The target is CbiX, a cobalamin biosynthesis protein from an unclassified member of the Nitrospirota; the chain used here may represent one domain of it. The binding site spans strands, neighbouring helices and loops, and offers a mixture of acidic, basic and nonpolar groups. The binder is a nanobody of 124 residues.

Target sequence: MEKAIIILGHGSRQADADSTIRRIAADIRSIGGFEIVAHAFLQHTRPGPEEALEQCVKEGADMIVIVPFFLQPGGHVSKDVPALLQKARGSYPRVAIRVTEFVGSHPLMARIVADLAEKSQVL

Starting nanobody: QVQLQQSGGGLVQAGGSLRLSCAASGRTFSIYAMGWFRQAPGKEREFVGGIFWDDGSTTYADSVRGRFTISRDDAKATVYLQMNSLKPEDTAVYYCATGPLTARLSSSRGYDIWGQGTQVTVSS

Co-folded model of the target and the binder:
């Protein structure tokens, strides 16, 4: 079974805003567990989610797990992600496609916030 | 768009070394991954090794691990394949490839742009 992960960011017109998603993708490759590691953005920058899905399928994905990399679910995210999933399943009926909870809802998030606060420096 | 120009290659004795180059031109700031593939006569094209541009991480086929090394020169948008301890089985046409969306280095289908190929011949 060839597993793909897509880390799905919101995207931004700011040149540096998307580097975090790309860095997370690189770190996940080092962690392992997924043969295909992609990223995507809902708006403003490439690749879009449809491009990332097509790429994963081209590279041989049997399963694609989409992880919304958001701290909070916005209106666009709550509509766009379900619509993306429905369309993707229609386009790739032989590929198992799943969407997880968004990153901000993960129970470890409070530990991340506390750790950052503990290590704070004067700005 | 991105264009790839390969250089290096040629004839070398078994146990010898060779360095291949793959220079990108055009919109090179959109390079995300570079891969090396090879195809021997009568065989299917196979993955040799690749590199993700962001972190420089590399992956190699088992048949070349420990003998081949990929490096890059960001200023020249160039990837190198250093081939050491060459064997007659390494004889093939070598291709470099790139793609802005490549998510798996070893998948030839994940690359959009391919170099012209360069012959490597390893004599016994």
């Amino acid at each position: 079974m060839e597993k793909a992960i897509i880390i799905l960011g919101h995207g931004s017109r700011q040149a540096d805003a998307d580097s975090t998603i790309r860095r997370i993708a690189a770190d996940i490759r080092s962690i392992g567990g997924f043969e295909i590691v992609a990223h995507a953005f809902l708006q403003h920058t490439r690749p879009g989610p449809e491009e990332a899905l097509e790429q994963c399928v081209k590279e041989g994905a049997d399963m694609i797990v989409i992880v919304p990399f958001f701290l909070q679910p916005g209106g666009h995210v709550s509509k766009d992600v379900p619509a993306l999933l429905q369309k993707a399943r229609g386009s790739y009926p032989r590929v198992a496609i799943r969407v997880t909870e968004f990153v901000g809802s993960h129970p470890l998030m409070a530990r991340i916030v506390a750790d950052l606060a503990e290590k704070s420096q004067v700005l | 768009q991105v264009q790839l120009q390969q250089s290096g290659g040629g004839l070398v004795q078994a146990g010898g070394s060779l360095r291949l180059s793959c220079a990108a031109s055009g919109r090179t700031f959109s390079i995300y991954a570079m891969g090396w593939f090879r195809q021997a006569p009568g065989k299917e094209r196979e993955f040799v090794g690749g590199i993700f541009w962001d972190d420089g991480s590399t992956t190699y086929a088992d048949s070349v691990r420990g003998r081949f090394t990929i490096s890059r020169d960001d200023a020249k948008a160039t990837v190198y394949l250093q081939m050491n301890s060459l064997k007659p089985e390494d004889t093939a046409v070598y291709y470099c490839a790139t793609g802005p969306l490549t998510a798996r280095l070893s998948s030839s289908r994940g690359y959009d742009i391919w170099g012209q190929g360069t012959q490597v011949t390893v004599s016994s």

All structures and binding effects described here are computed rather than measured. Residues are numbered sequentially along each chain, not by an antibody scheme. Each trial alters the best design so far, called the template, and is judged against it.

The first trial swaps the binder's tyrosine 32 to arginine in CDR1. The tyrosine hydrogen-bonds to target Arg29 and rests against target His39. After the swap, predicted affinity is far lower, and the starting design remains the template. No reliable binding geometry emerges. In this setting, losing the ring and bringing a positive charge toward Arg29 may both be costly.

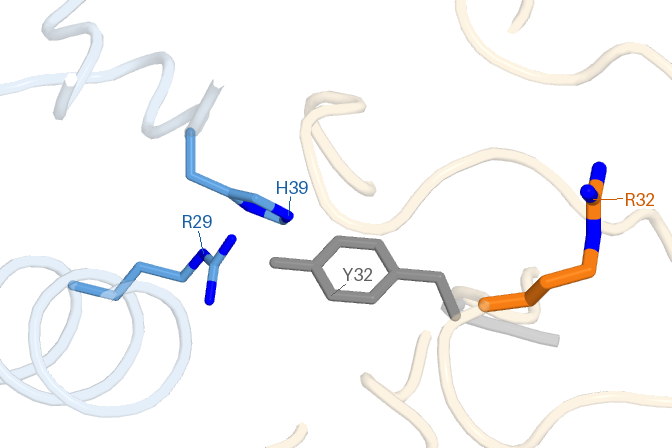
Tyrosine 32 to arginine, overlaid on the template's pose, with the old side chain gray, the new one orange, and target Arg29 and His39 blue. The close-ups each come from a single predicted structure, whose polar contacts are dashed; the discussion ignores those that don't recur across predictions.

The second trial changes alanine 103 to tyrosine in CDR3. The alanine touches target Ala38, and its backbone hydrogen-bonds to target Glu59 and the backbone of Val37. The swap makes the nanobody a better predicted binder, and this variant becomes the template. Tyr103 lies against target Ile36, Val37, Ala38, His39 and Gln55. It keeps the bond to Glu59 and exchanges the one to Val37 for one to the His39 backbone, while binder Leu101 gains a backbone hydrogen bond to Gln55. The ring probably covers surface that a methyl group cannot reach.

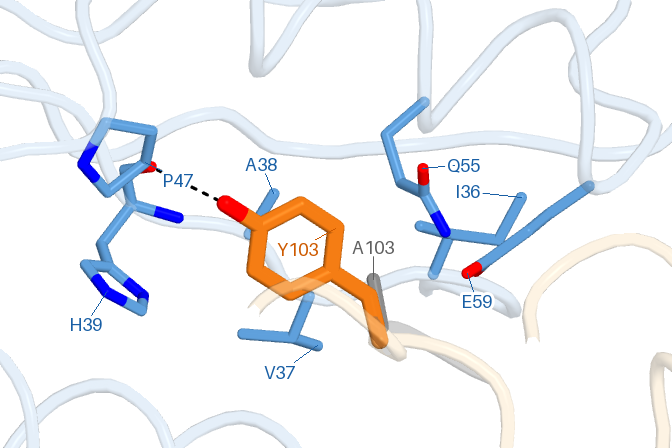
Alanine 103 to tyrosine, with target Ile36 through His39, Gln55 and Glu59.

The third trial swaps phenylalanine 52 to tyrosine in CDR2, where the ring leans on target Arg29. The computed verdict is roughly neutral for binding, so the template keeps Phe52. The tyrosine preserves the contact and adds a hydrogen bond to Arg29, and binder Leu101 and Tyr103 pick up target Glu51 and Cys56, respectively. The new bond may merely repay the cost of taking its partners away from water.

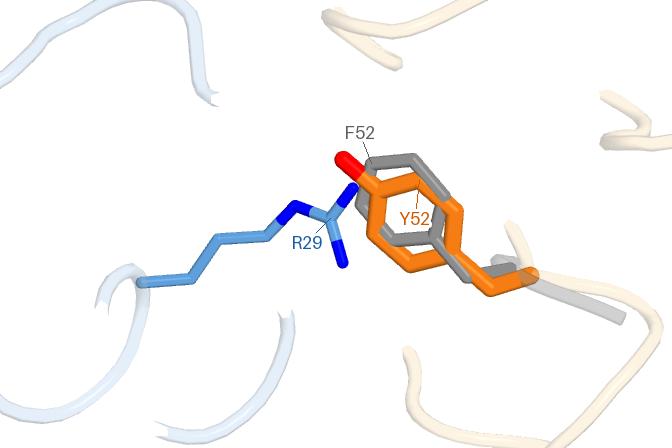
Phenylalanine 52 to tyrosine, beside target Arg29.

The fourth trial combines arginine 104 to glycine, arginine 109 to asparagine and glycine 110 to aspartate, all in CDR3. Arg104 forms a salt bridge with target Glu2, lies along Glu35, Ile36 and Glu59, and hydrogen-bonds with Glu59. Arg109 only grazes target Lys58, and the Gly110 backbone bonds to target Gln55. In silico, these swaps should lower affinity greatly, and none is kept. The variant cannot be placed with confidence. Loss of the Arg104 contacts is a reasonable suspect, but the swaps are not separated.

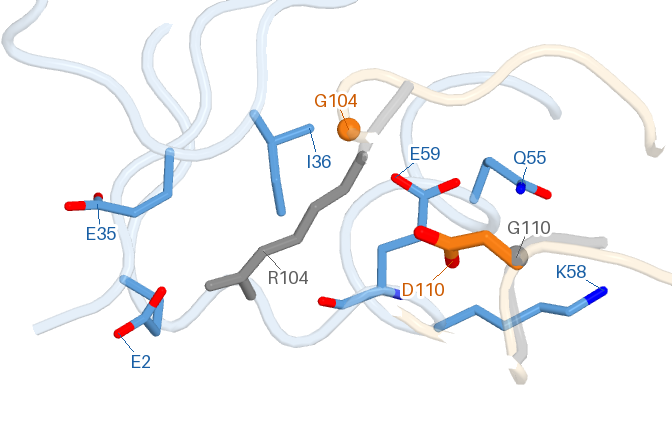
Arginine 104 to glycine and glycine 110 to aspartate, overlaid on the template's pose near target Glu2, Gln55 and Glu59.

The fifth trial brings together tyrosine 32 to tryptophan, glycine 110 to aspartate and aspartate 112 to tyrosine. In the template, Tyr32 touches target His39, Gly110 bonds to target Gln55, and Asp112 of CDR3 pairs with target Lys58. The modelled interface is plausibly much less stable, and the template stands. With no dependable structure, the cause could be the bulkier ring, a side chain where glycine had none, the lost salt bridge, or some mixture.

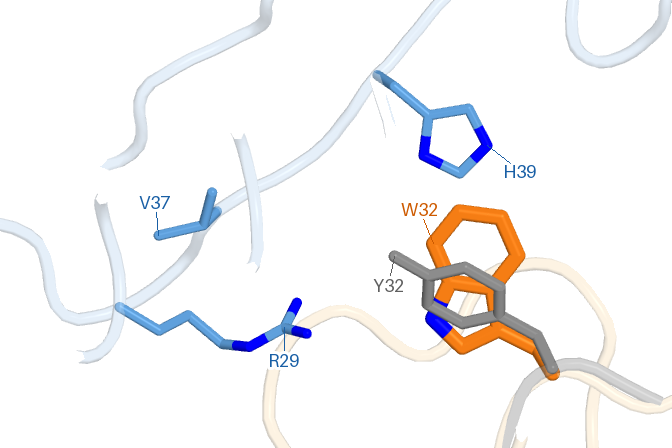
Tyrosine 32 to tryptophan, superimposed on the template's pose with target Arg29, Val37 and His39.

The sixth trial swaps arginine 104 to histidine alone, at the position that links target Glu2 and Glu59. Predicted affinity is far lower, and Arg104 stays. The new contacts are uncertain, but histidine is shorter and mostly uncharged at neutral pH, so it probably cannot sustain the salt bridge.

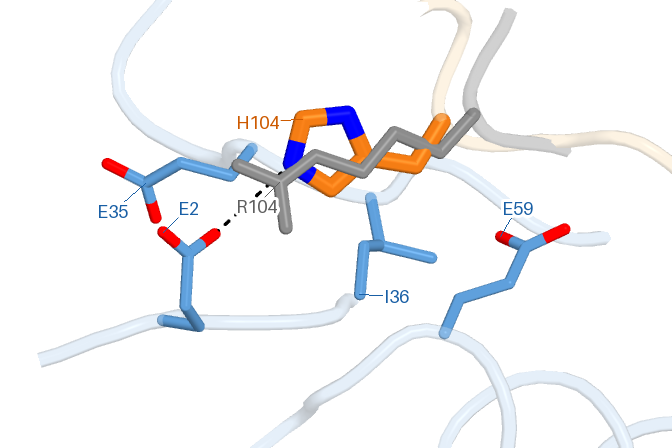
Arginine 104 to histidine, with target Glu2, Glu35, Ile36 and Glu59.

The seventh trial changes arginine 104 to phenylalanine. Besides its acidic partners, the arginine touches the nonpolar Ile36 of the target. Relative to the template, the variant is predicted to be a much poorer binder and is set aside. It has no well-defined position on the target. A ring might suit Ile36, but it offers the surrounding glutamates neither a positive charge nor a side-chain hydrogen bond.

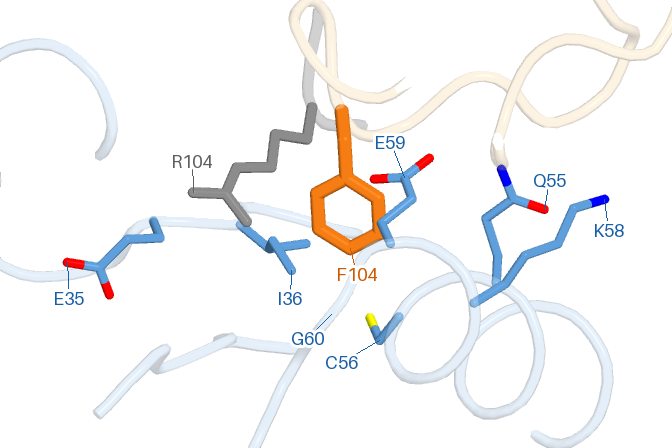
Arginine 104 to phenylalanine, overlaid on the template's pose among target Glu35, Ile36, Lys58 and Glu59.

The eighth trial swaps tyrosine 103 to proline. The tyrosine covers the target strand from Ile36 to His39 and bonds through its backbone to target Glu59. The computed verdict is strongly destabilizing for binding, and Tyr103 is retained. No trustworthy complex results. Proline removes the aromatic ring, restricts the loop and lacks a backbone amide hydrogen, any of which could undo the fit.

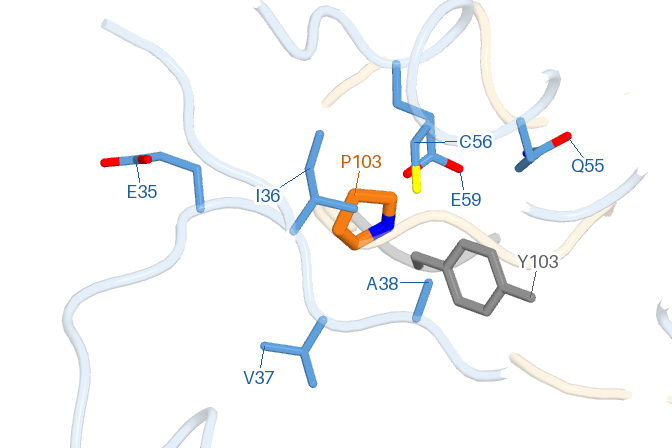
Tyrosine 103 to proline, laid onto the template's pose with target Ile36, Val37, Ala38 and Glu59.

The ninth trial changes arginine 104 to tyrosine, putting a hydroxyl-bearing ring in place of the partner of target Glu2 and Glu59. In silico, this should lower affinity sharply, so the template is unchanged. The binding geometry is again unresolved. As with histidine, the capacity to hydrogen-bond appears not to replace arginine's charge and flexible reach.

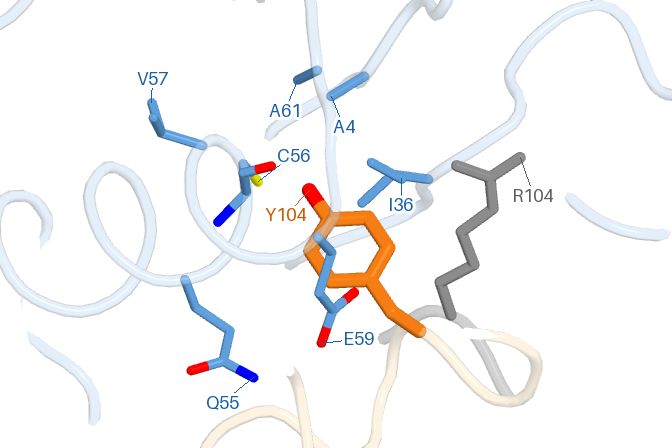
Arginine 104 to tyrosine, overlaid on the template's pose near target Ile36, Gln55, Cys56 and Glu59.

The tenth trial swaps aspartate 54 to glycine in CDR2. The aspartate forms a salt bridge with target Arg22. The modelled interface is plausibly about as stable as before, and the swap is not adopted. Gly54 makes no lasting contact with the target, while binder Tyr32 settles against target Arg29. That contact may compensate, or the salt bridge may contribute little, as is common for ion pairs exposed to water.

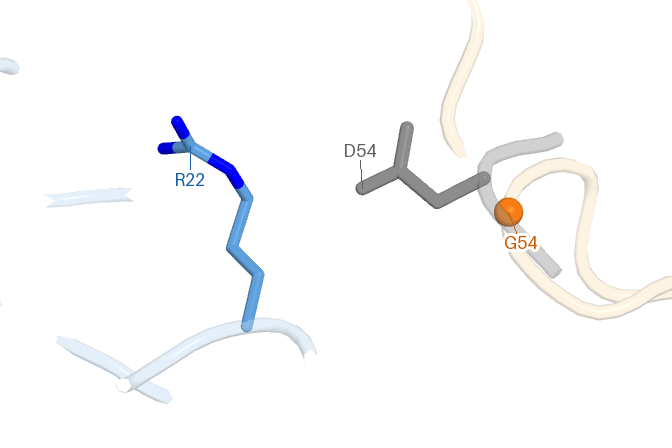
Aspartate 54 to glycine, beside target Arg22.

The eleventh trial combines serine 57 to glycine, arginine 104 to lysine and glycine 110 to aspartate. Ser57, in CDR2, has no persistent partner on the target; Arg104 engages target Glu2 and Glu59, and Gly110 bonds to target Gln55. After these swaps, expected affinity is far lower, and all are dropped. No credible arrangement is found. Keeping a positive charge at position 104 does not suffice here, but lysine cannot be blamed separately, especially as Asp110 appears in earlier unfavorable combinations.

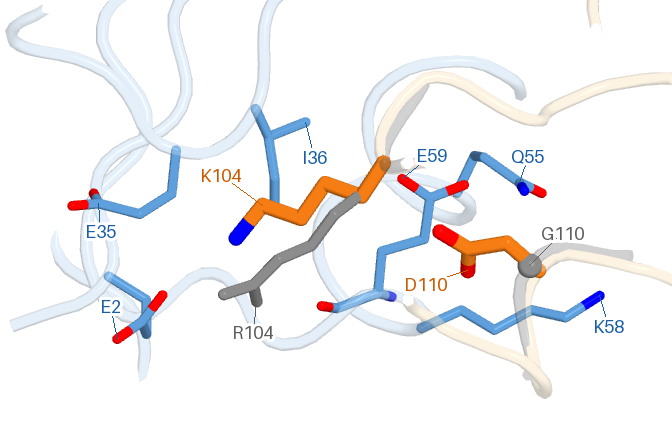
Arginine 104 to lysine and glycine 110 to aspartate, superimposed on the template's pose with target Glu2, Gln55, Lys58 and Glu59.

The twelfth trial changes tyrosine 103 to leucine, where the ring meets the target strand and Gln55. The swap makes the nanobody a far poorer predicted binder, and the template keeps its tyrosine. The leucine's contacts cannot be assigned. Since even alanine supports a modelled complex, lost bulk is an incomplete explanation; a branched side chain may fit badly where a methyl group or flat ring is accommodated.

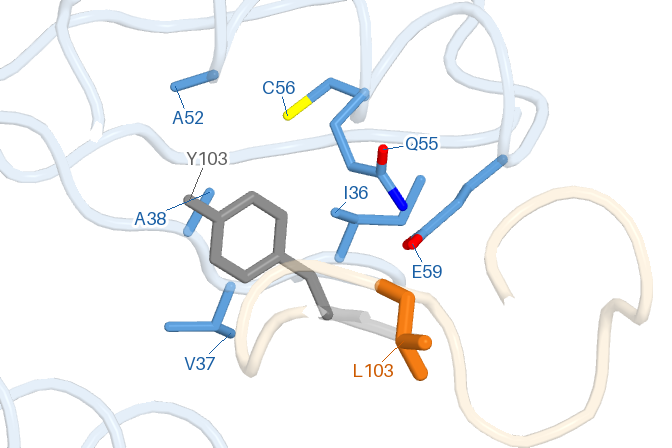
Tyrosine 103 to leucine, overlaid on the template's pose among target Val37, Ala38, Ala52, Gln55 and Cys56.

The thirteenth trial swaps leucine 101 to glycine in CDR3. The leucine sits against target Pro47 and Gln55, with its backbone bonded to the latter. The change is computed to be severely destabilizing for binding and is discarded. The variant finds no convincing placement, probably because glycine both removes nonpolar contact and loosens the loop.

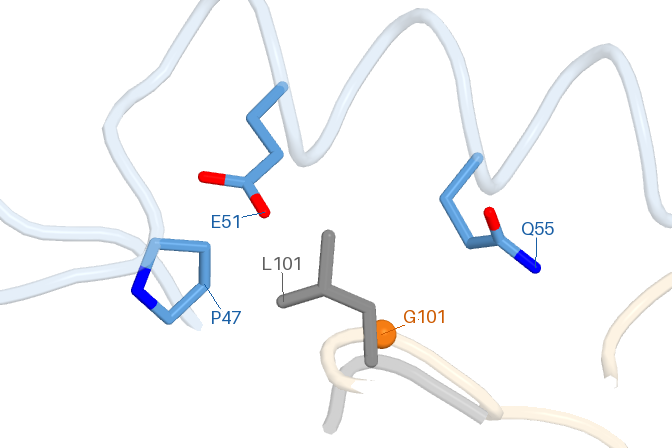
Leucine 101 to glycine, laid onto the template's pose with target Pro47, Glu51 and Gln55.

The fourteenth trial changes leucine 101 to phenylalanine, at the same contact with target Pro47 and Gln55. In silico, the swap should raise affinity, and it joins Tyr103 in the template. Phe101 keeps the leucine's interactions and also reaches target Arg46. Taken with the glycine result, this suggests that the target loop favors a broad nonpolar partner.

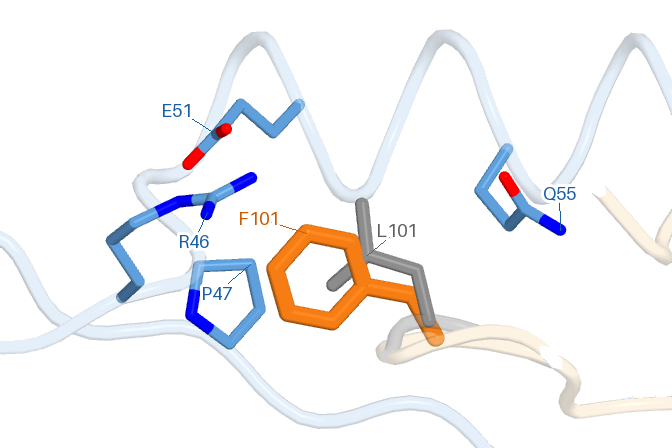
Leucine 101 to phenylalanine, with target Arg46, Pro47, Glu51 and Gln55.

The fifteenth trial combines tyrosine 32 to arginine, phenylalanine 52 to tyrosine and tyrosine 103 to phenylalanine. Tyr32 contacts target Arg29 and His39, Phe52 leans on Arg29, and Tyr103 covers the target strand and bonds to the His39 backbone. The modelled interface is plausibly more stable, and the variant becomes the template.

Arg32 hydrogen-bonds to the backbone of target Arg46, although it lies near the like charge of target Arg22. Tyr52 rests on Arg29. Phe103 gives up target Ile36, Val37 and the bond to His39, but gains Ala52 and Cys56. Binder Phe101 adds contact with target Glu51 and loses its bond to Gln55, and binder Asp55 loses a salt bridge to Arg29. Without its hydroxyl, the ring at 103 may sit better between strand and helix, though no single swap can take the credit. The contacts do not fully explain why Arg32, so unfavorable in the first trial, is accepted here.

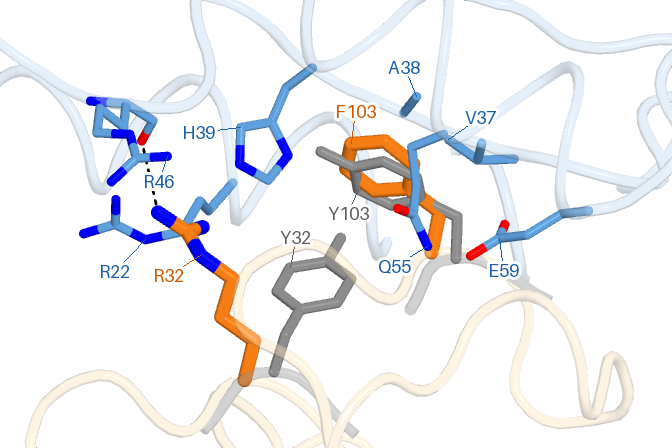
Tyrosine 103 to phenylalanine and tyrosine 32 to arginine, with target Arg22, Ala38, His39, Arg46, Gln55 and Glu59.

This variant, carrying Arg32, Tyr52, Phe101 and Phe103, is the best overall. It is predicted to bind far better than the starting nanobody, and its interface is modelled with confidence.

Final nanobody: QVQLQQSGGGLVQAGGSLRLSCAASGRTFSIRAMGWFRQAPGKEREFVGGIYWDDGSTTYADSVRGRFTISRDDAKATVYLQMNSLKPEDTAVYYCATGPFTFRLSSSRGYDIWGQGTQVTVSS

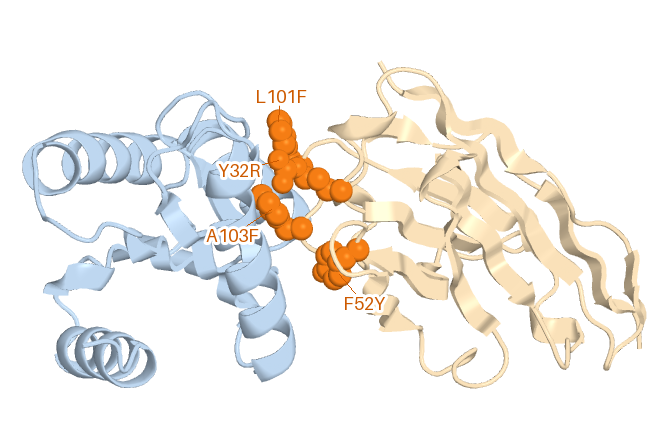
The whole final complex, with the target pale blue, the binder pale orange, and side chains that differ from the start as orange spheres.

The predictions favor an interface carried by binder positions 101, 103 and 104 of CDR3. Position 101 does best with a large nonpolar ring against target Arg46, Pro47 and Gln55. Position 103 prefers a flat aromatic side chain between target Ala38 and Gln55, with its backbone free to bond to Glu59. Position 104 calls for arginine, which reaches target Glu2 and Glu59. CDR2 is more permissive, accepting phenylalanine or tyrosine at 52 and loss of the acid at 54, while arginine at 32 is supported only alongside the other final residues.

The swaps to avoid are glycine at 101, proline or leucine at 103, and histidine, phenylalanine or tyrosine at 104. Binder Gly110 and Asp112 are best left facing target Gln55 and Lys58, although the evidence for them comes only from combined swaps.